Side chain choices for a minibinder against a helix-turn-helix regulator

The starting design is a 64-residue minibinder that lays two helices against a helix-turn-helix transcriptional regulator from Actinomycetes. Every structure and binding outcome here comes from computation, not experiment.

Target sequence: MRTIQMQWNLRQVMADRGMFQTSELLPLLEERGIHLTREHVYRLVTKTPQRLNTEVLVALCDALACTPNDLIEPVVTEQRATRTGTRNEGGPKIGSIRPVRAVIRRPDGVDE

Starting binder: QSESDIIYRKLDEAWMRYLRRAARAGGDRRLRWRLYQELMRENDRLNRDLSRAMAEEAARAANQ

Folding the sequences together gives this model.
Amino acid sequence: MRTIQMQWNLRQVMADRGMFQTSELLPLLEERGIHLTREHVYRLVTKTPQRLNTEVLVALCDALACTPNDLIEPVVTEQRATRTGTRNEGGPKIGSIRPVRAVIRRPDGVDE
Amino acid sequence: QSESDIIYRKLDEAWMRYLRRAARAGGDRRLRWRLYQELMRENDRLNRDLSRAMAEEAARAANQ
């Protein structure tokens, strides 16, 4: 199963640029027409947003000289089946005896 | 200093700890993601404590 989640890297990007206090972001956003309270900026920096205004996103990117990819990191998790078990036949669901040869299962139910 | 001030400090400490641990994890994405998830769980708990503390502080101020 494939799970897609998001890591919000705003505080990491700020730290990389020597910006360690969340209050430093407020005047940069104000300069770009984004008027948030100090509390809202603190939450923006410290919590993963579920909804993000695209105007805020581009203002952050301009203020920090970064791209949206620097702020939004997708995390993909796949759970793989363990294949070290004793498989009797990888495709014995059918066709395990070829008259001679390979049985290739098509992925989506049309045999073969 | 107020309880909410203490909680803000704990949030900052949690973030600084995460940033240091993530740096030590380097390119190990699975470990970095696990550390981030640990941070978010602590962050959620501290934010609930913060909301409670702020409400209690506001109630005391209103009764004076």
């Amino acid at each position: 199963m494939r799970t897609i989640q998001m890591q919000w890297n705003l505080r990491q990007v700020m730290a990389d640029r020597g910006m360690f206090q969340t209050s430093e972001l407020l005047p940069l956003l104000e300069e770009r027409g984004i008027h948030l309270t100090r509390e809202h900026v603190y939450r923006l920096v410290t919590k993963t947003p579920q909804r993000l205004n695209t105007e805020v996103l581009v203002a952050l990117c301009d203020a920090l000289a970064c791209t949206p990819n620097d702020l939004i990191e997708p995390v993909v998790t796949e759970q793989r089946a363990t294949r070290t078990g004793t498989r009797n036949e990888g495709g014995p669901k059918i066709g395990s005896i070829r008259p001679v040869r390979a049985v290739i299962r098509r992925p989506d139910g049309v045999d073969e | 200093q107020s309880e909410s001030d203490i909680i803000y400090r704990k949030l900052d400490e949690a973030w600084m700890r995460y940033l240091r641990r993530a740096a030590r994890a380097g390119g190990d994405r699975r470990l970095r993601w696990r550390l981030y998830q640990e941070l978010m769980r602590e962050n959620d708990r501290l934010n609930r404590d913060l909301s409670r503390a702020m409400a209690e502080e506001a109630a005391r101020a209103a009764n004076q």

On binder helix 1, Y8 rests on target Y42, D12 forms a salt bridge with target R11, and W15 lies against target R11 and T46. Binder Y18 and L19 meet target Q7 and Q12, respectively. On helix 2, R32 pairs with target E73, W33 covers target strand residues Q5, Q7 and V75, and Y36 and N43 hydrogen-bond to the target backbone. Each trial makes one mutation in the template, meaning the best design so far, and is compared with it.

1. N47L, on helix 2, is expected to enhance affinity. The asparagine only grazes target loop residue K47, whereas leucine packs against it, plausibly using the hydrocarbon stem of the lysine. Helix 1 also gains contacts: binder D5 and Y8 engage target R38, and binder D12 hydrogen-bonds to target Y42. L47 joins the template.

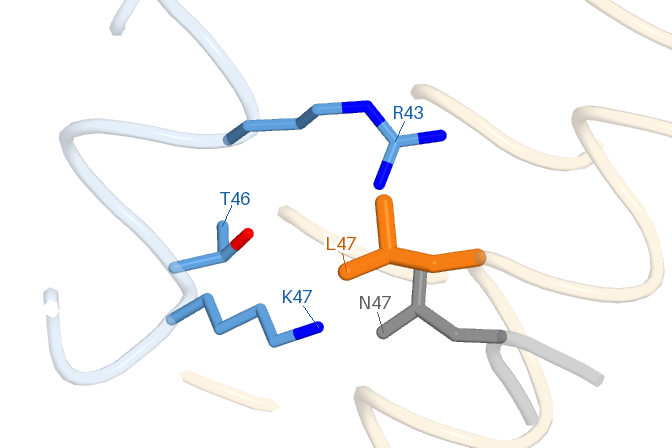
N47L beside target R43, T46 and K47, with the old side chain in gray, the new one in orange and target residues in blue. These views use one predicted model apiece and draw its polar contacts as dashes; a bond that most other predictions lack is treated as absent in the text.

2. With L39N on helix 2, predicted binding is improved. Leucine has no lasting partner on the target, while asparagine hydrogen-bonds to target R11, so an acceptor appears more useful near this arginine. Binder Y8 also gains a hydrogen bond to the backbone of target E39. Two salt bridges drop out, binder D12 to target R11 and binder R32 to target E73, but the balance is favorable and N39 is kept.

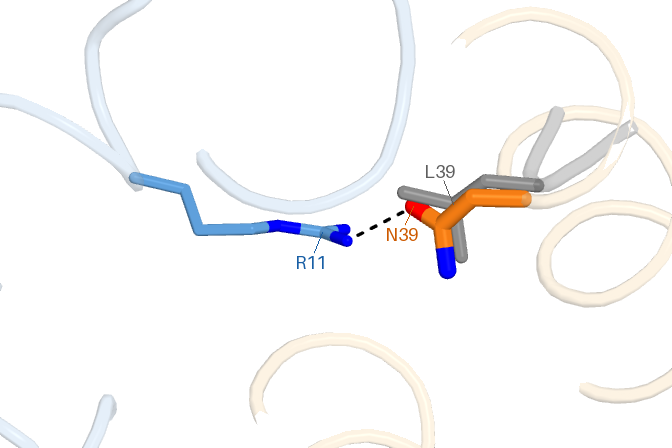
L39N shown with target R11.

3. D12P, in helix 1, is expected to reduce affinity sharply. The aspartate hydrogen-bonds to target T22 and Y42, and the proline variant cannot be placed reliably on the target. Proline lacks those polar side chain atoms and tends to disrupt a helix, and either effect could contribute. The template keeps D12.

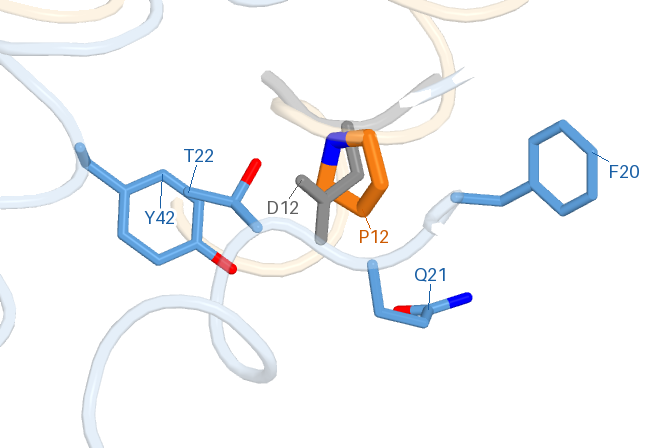
The D12P variant overlaid on the template's pose, near target F20, Q21, T22 and Y42.

4. M40Q on helix 2 leaves predicted binding essentially unchanged. Methionine lies against target T46 and K47. Glutamine retains the K47 contact and hydrogen-bonds to the backbone of target T46 and T48 and to the T48 side chain, while binder L47 picks up target R43. The new bonds may only repay the cost of taking an amide out of water. M40 stays.

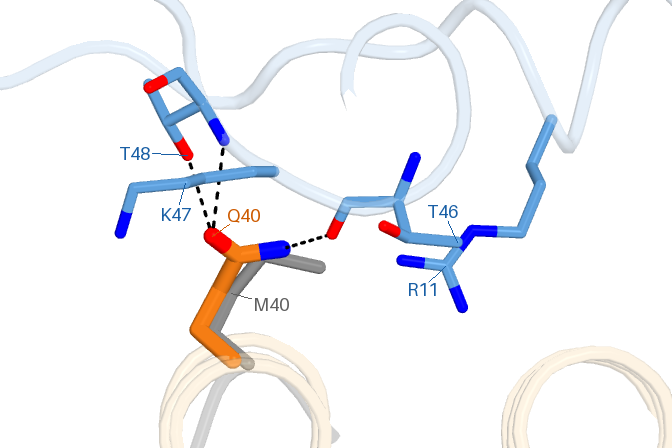
M40Q among target R11, T46, K47 and T48.

5. Predicted binding is reduced by Y8Q in helix 1. Tyrosine spreads across target helix residues R38, E39 and Y42, but glutamine engages only Y42. The binder shifts, gaining some contacts, including a salt bridge from its D12 to target R11, and losing those from its D5, L11 and D12 to target R38, T46 and T22, respectively. The broad ring probably helps seat helix 1, and Y8 is retained.

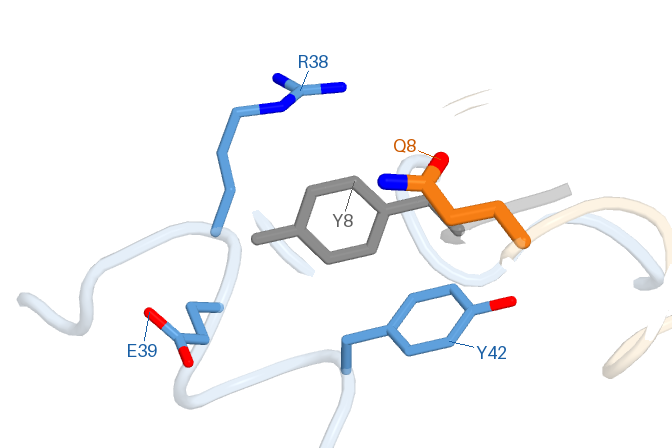
Y8Q next to target R38, E39 and Y42.

6. M54Y, toward the end of helix 2, is expected to reduce affinity. Both side chains rest against target E39, so the contacts do not explain the difference. A rigid ring may fit less comfortably here than flexible methionine, which remains in the template.

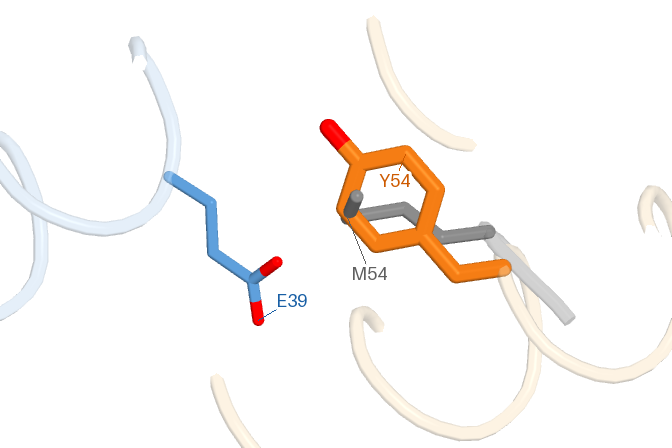
M54Y alongside target E39.

7. Under N43L on helix 2, predicted binding is greatly reduced. Asparagine sits against target T46 and hydrogen-bonds to its backbone, while the leucine variant yields no dependable bound arrangement. The two side chains are similar in size, which points to the amide's hydrogen bond as the likely missing piece. The mutation is dropped.

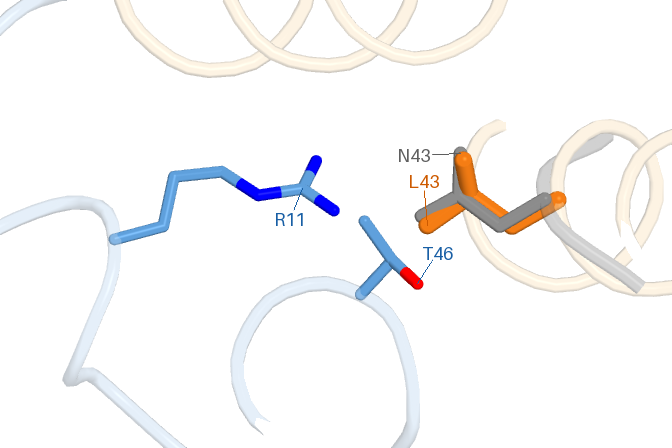
The N43L variant superimposed on the template's pose, with target R11 and T46.

8. L50N, also on helix 2, brings a large fall in predicted affinity. Leucine makes only glancing contact with target E39, and asparagine finds no consistent partner. Elsewhere, binder Y8, D12 and Y18 lose hydrogen bonds to target E39, T22 and Q7, respectively, although D12 regains its salt bridge with target R11. The effect may be indirect, since asparagine favors helices less than leucine does and could loosen the binder's own fold. L50 stays.

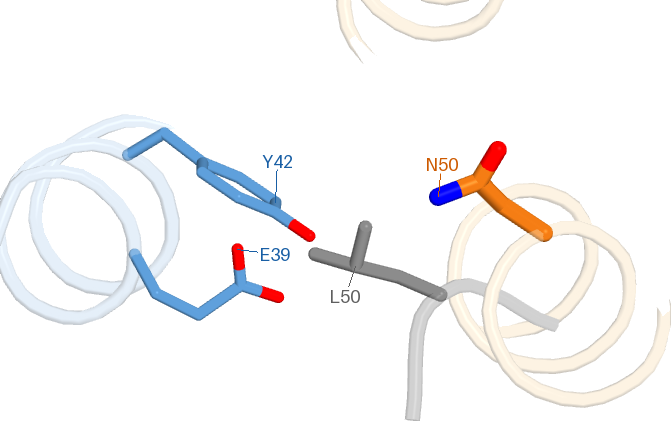
L50N with target E39 and Y42.

9. W15G, in helix 1, is expected to enhance affinity greatly. Tryptophan presses against target R11 and F20, whereas glycine hardly reaches R11. Its neighbors, however, gain contacts: binder L11 makes a backbone hydrogen bond with target R11, and binder D12 forms a salt bridge with R11 and packs against target Q21. A reasonable inference is that the bulky indole keeps these groups from settling together, and that removing it outweighs glycine's usual cost in a helix. G15 is carried forward.

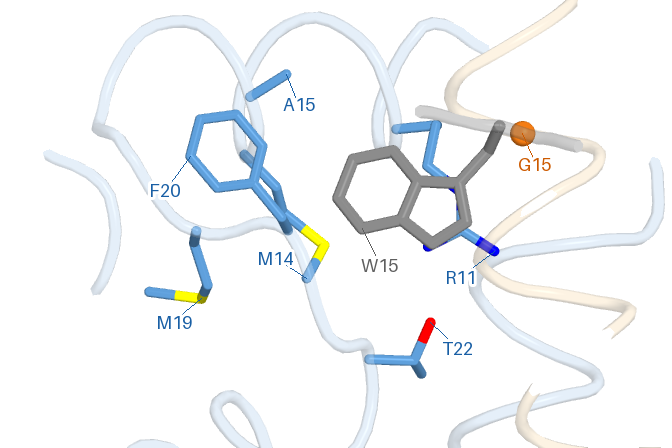
W15G with surrounding target residues, including R11, A15, F20 and T22.

10. Predicted binding is about the same with L19M on helix 1. Methionine preserves leucine's contacts with target R11 and Q12 and extends to target A15. Binder Y36 adds packing against target W8, while binder M16 loses touch with target R11. Either hydrophobic side chain seems adequate, and the template keeps L19.

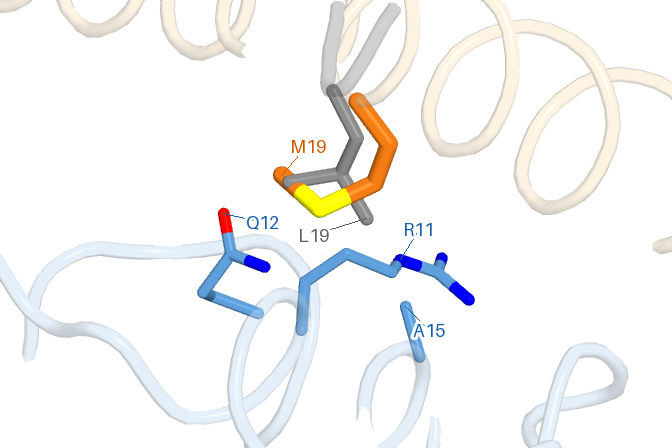
L19M near target R11, Q12 and A15.

11. D5E, near the start of helix 1, has little effect on expected affinity. Both acids form a salt bridge with target R38, whose long, flexible side chain can presumably accommodate the extra methylene. D5 remains.

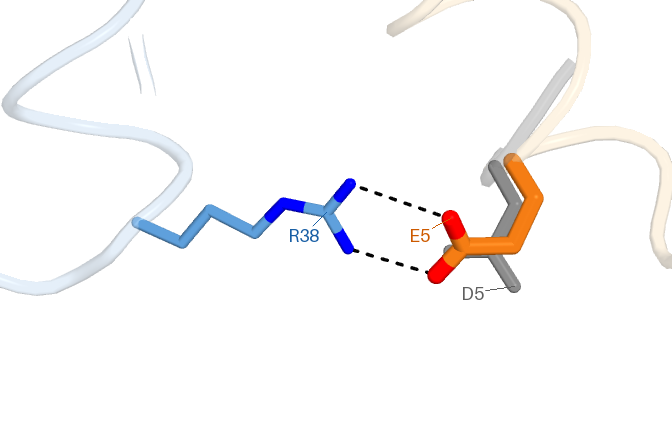
D5E shown with target R38.

12. W33R on helix 2 leaves predicted binding roughly level. Tryptophan lies across target Q5, M6, Q7 and V75. Arginine keeps the V75 contact and hydrogen-bonds to both glutamines, while binder Y18 loses its bond to target Q7. This partly polar strand surface appears to accept hydrogen bonding in exchange for some packing. The mutation is not adopted.

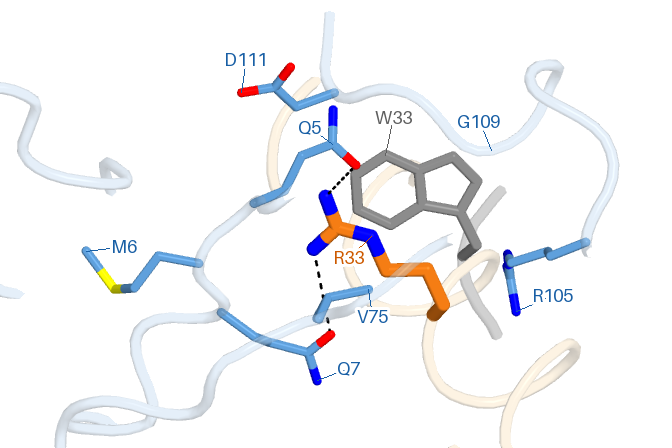
W33R with nearby target residues, including Q5, M6, Q7 and V75.

13. With D12V in helix 1, predicted binding is severely reduced. In this template the aspartate pairs with target R11, packs against target Q21 and Y42, and hydrogen-bonds to Y42 and to both backbone and side chain of target T22. No convincing complex is obtained with valine. Since proline also fares badly, the simplest shared explanation is loss of the carboxylate's polar network. D12 is retained.

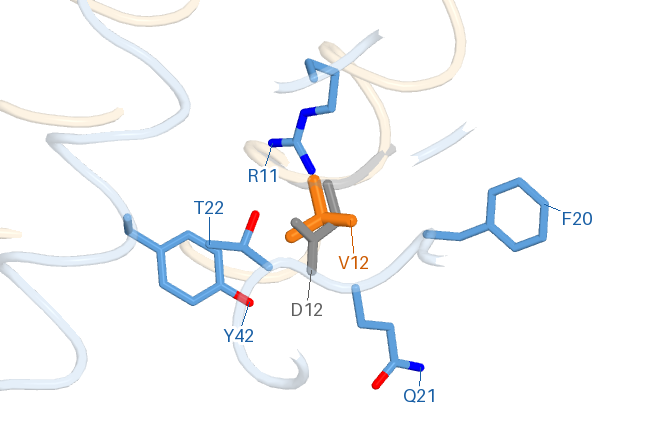
The D12V variant placed on the template's pose, among target R11, F20, Q21, T22 and Y42.

14. Y8F, on helix 1, makes no appreciable difference to predicted binding. Phenylalanine gives up the hydrogen bond to the backbone of target E39 but still covers target R38, E39 and Y42. Taken with Y8Q, this suggests that the ring matters more than the hydroxyl. The template stays as it is.

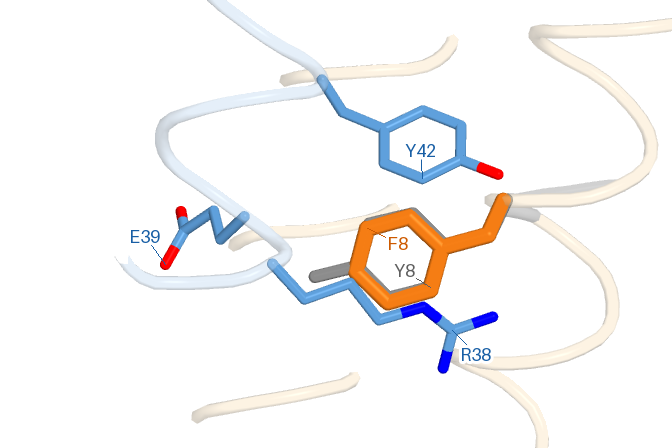
Y8F with the earlier binder overlaid on the new pose, beside target R38, E39 and Y42.

15. Expected affinity holds about steady with M16W in helix 1. Methionine contacts target R11 and F20, while tryptophan packs against F20 and hydrogen-bonds to its backbone. Binder L11 loses its backbone bond with target R11, and binder D12 loses contact with target Q21, so gains and losses may cancel. M16 is kept.

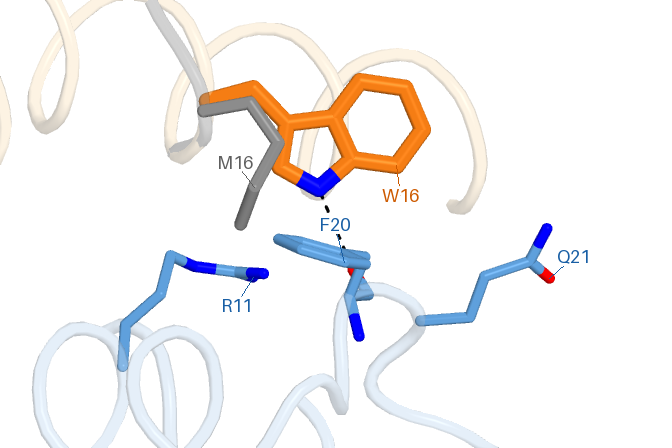
M16W next to target R11, F20 and Q21.

16. After W33L on helix 2, predicted binding is effectively unchanged. Leucine still touches target Q7 and V75 but not Q5 or M6, and binder Y18 again loses its hydrogen bond to target Q7. Tryptophan, arginine and leucine all reach target V75, so modest coverage of this patch may be enough. W33 stays.

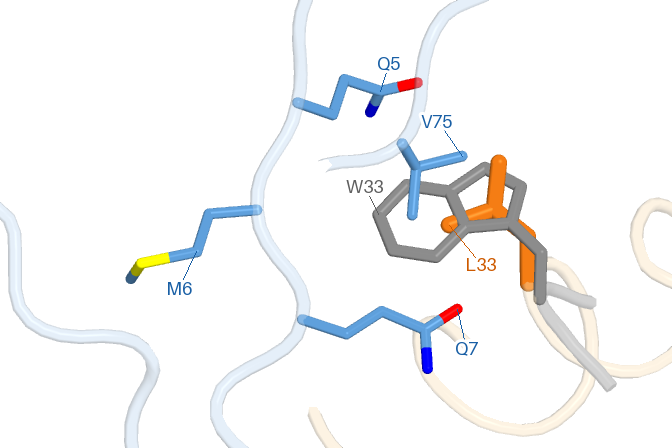
W33L with target Q5, M6, Q7 and V75.

The best design overall is the trial 9 variant, which combines N47L, L39N and W15G. Its predicted binding is far better than that of the starting design, and its interface is modelled with confidence.

Final binder: QSESDIIYRKLDEAGMRYLRRAARAGGDRRLRWRLYQENMRENDRLLRDLSRAMAEEAARAANQ

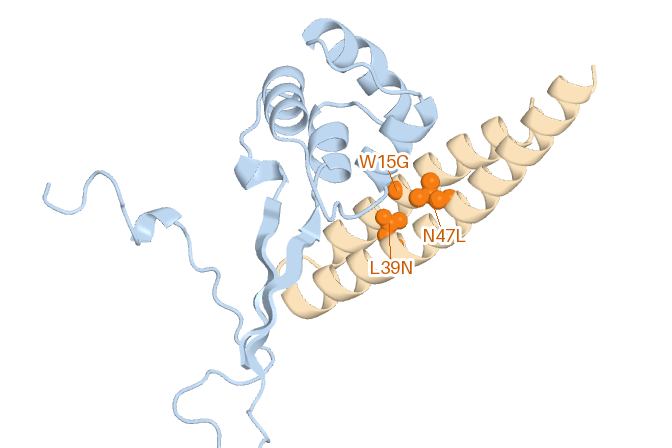
The whole final complex, with the target in pale blue, the binder in pale orange and the side chains that differ from the start as orange spheres.

So what does this target want? The predictions favor two polar anchors on the binder: an aspartate at 12, facing target R11, T22 and Y42, and an asparagine at 43, bonding to the backbone of target T46. They also favor an aromatic ring at binder position 8, over target R38, E39 and Y42. Around target R11, glycine is preferred to tryptophan at binder position 15, and asparagine to leucine at 39. Further along binder helix 2, the preferred residues are leucine at 47 against target K47, leucine at 50 despite its scant target contact, and methionine at 54.

Binder positions 5, 16, 19, 33 and 40 tolerate the alternatives tried, although only acids are compared at 5, and extra contacts at these sites do not by themselves raise predicted affinity. Binder R32, Y36, D44 and S51 also make polar contacts in the final model, but their importance is untested. The predictions argue against nonpolar replacements at binder positions 12 and 43, polar amides at 8, 47 and 50, and bulky rings at 15 and 54.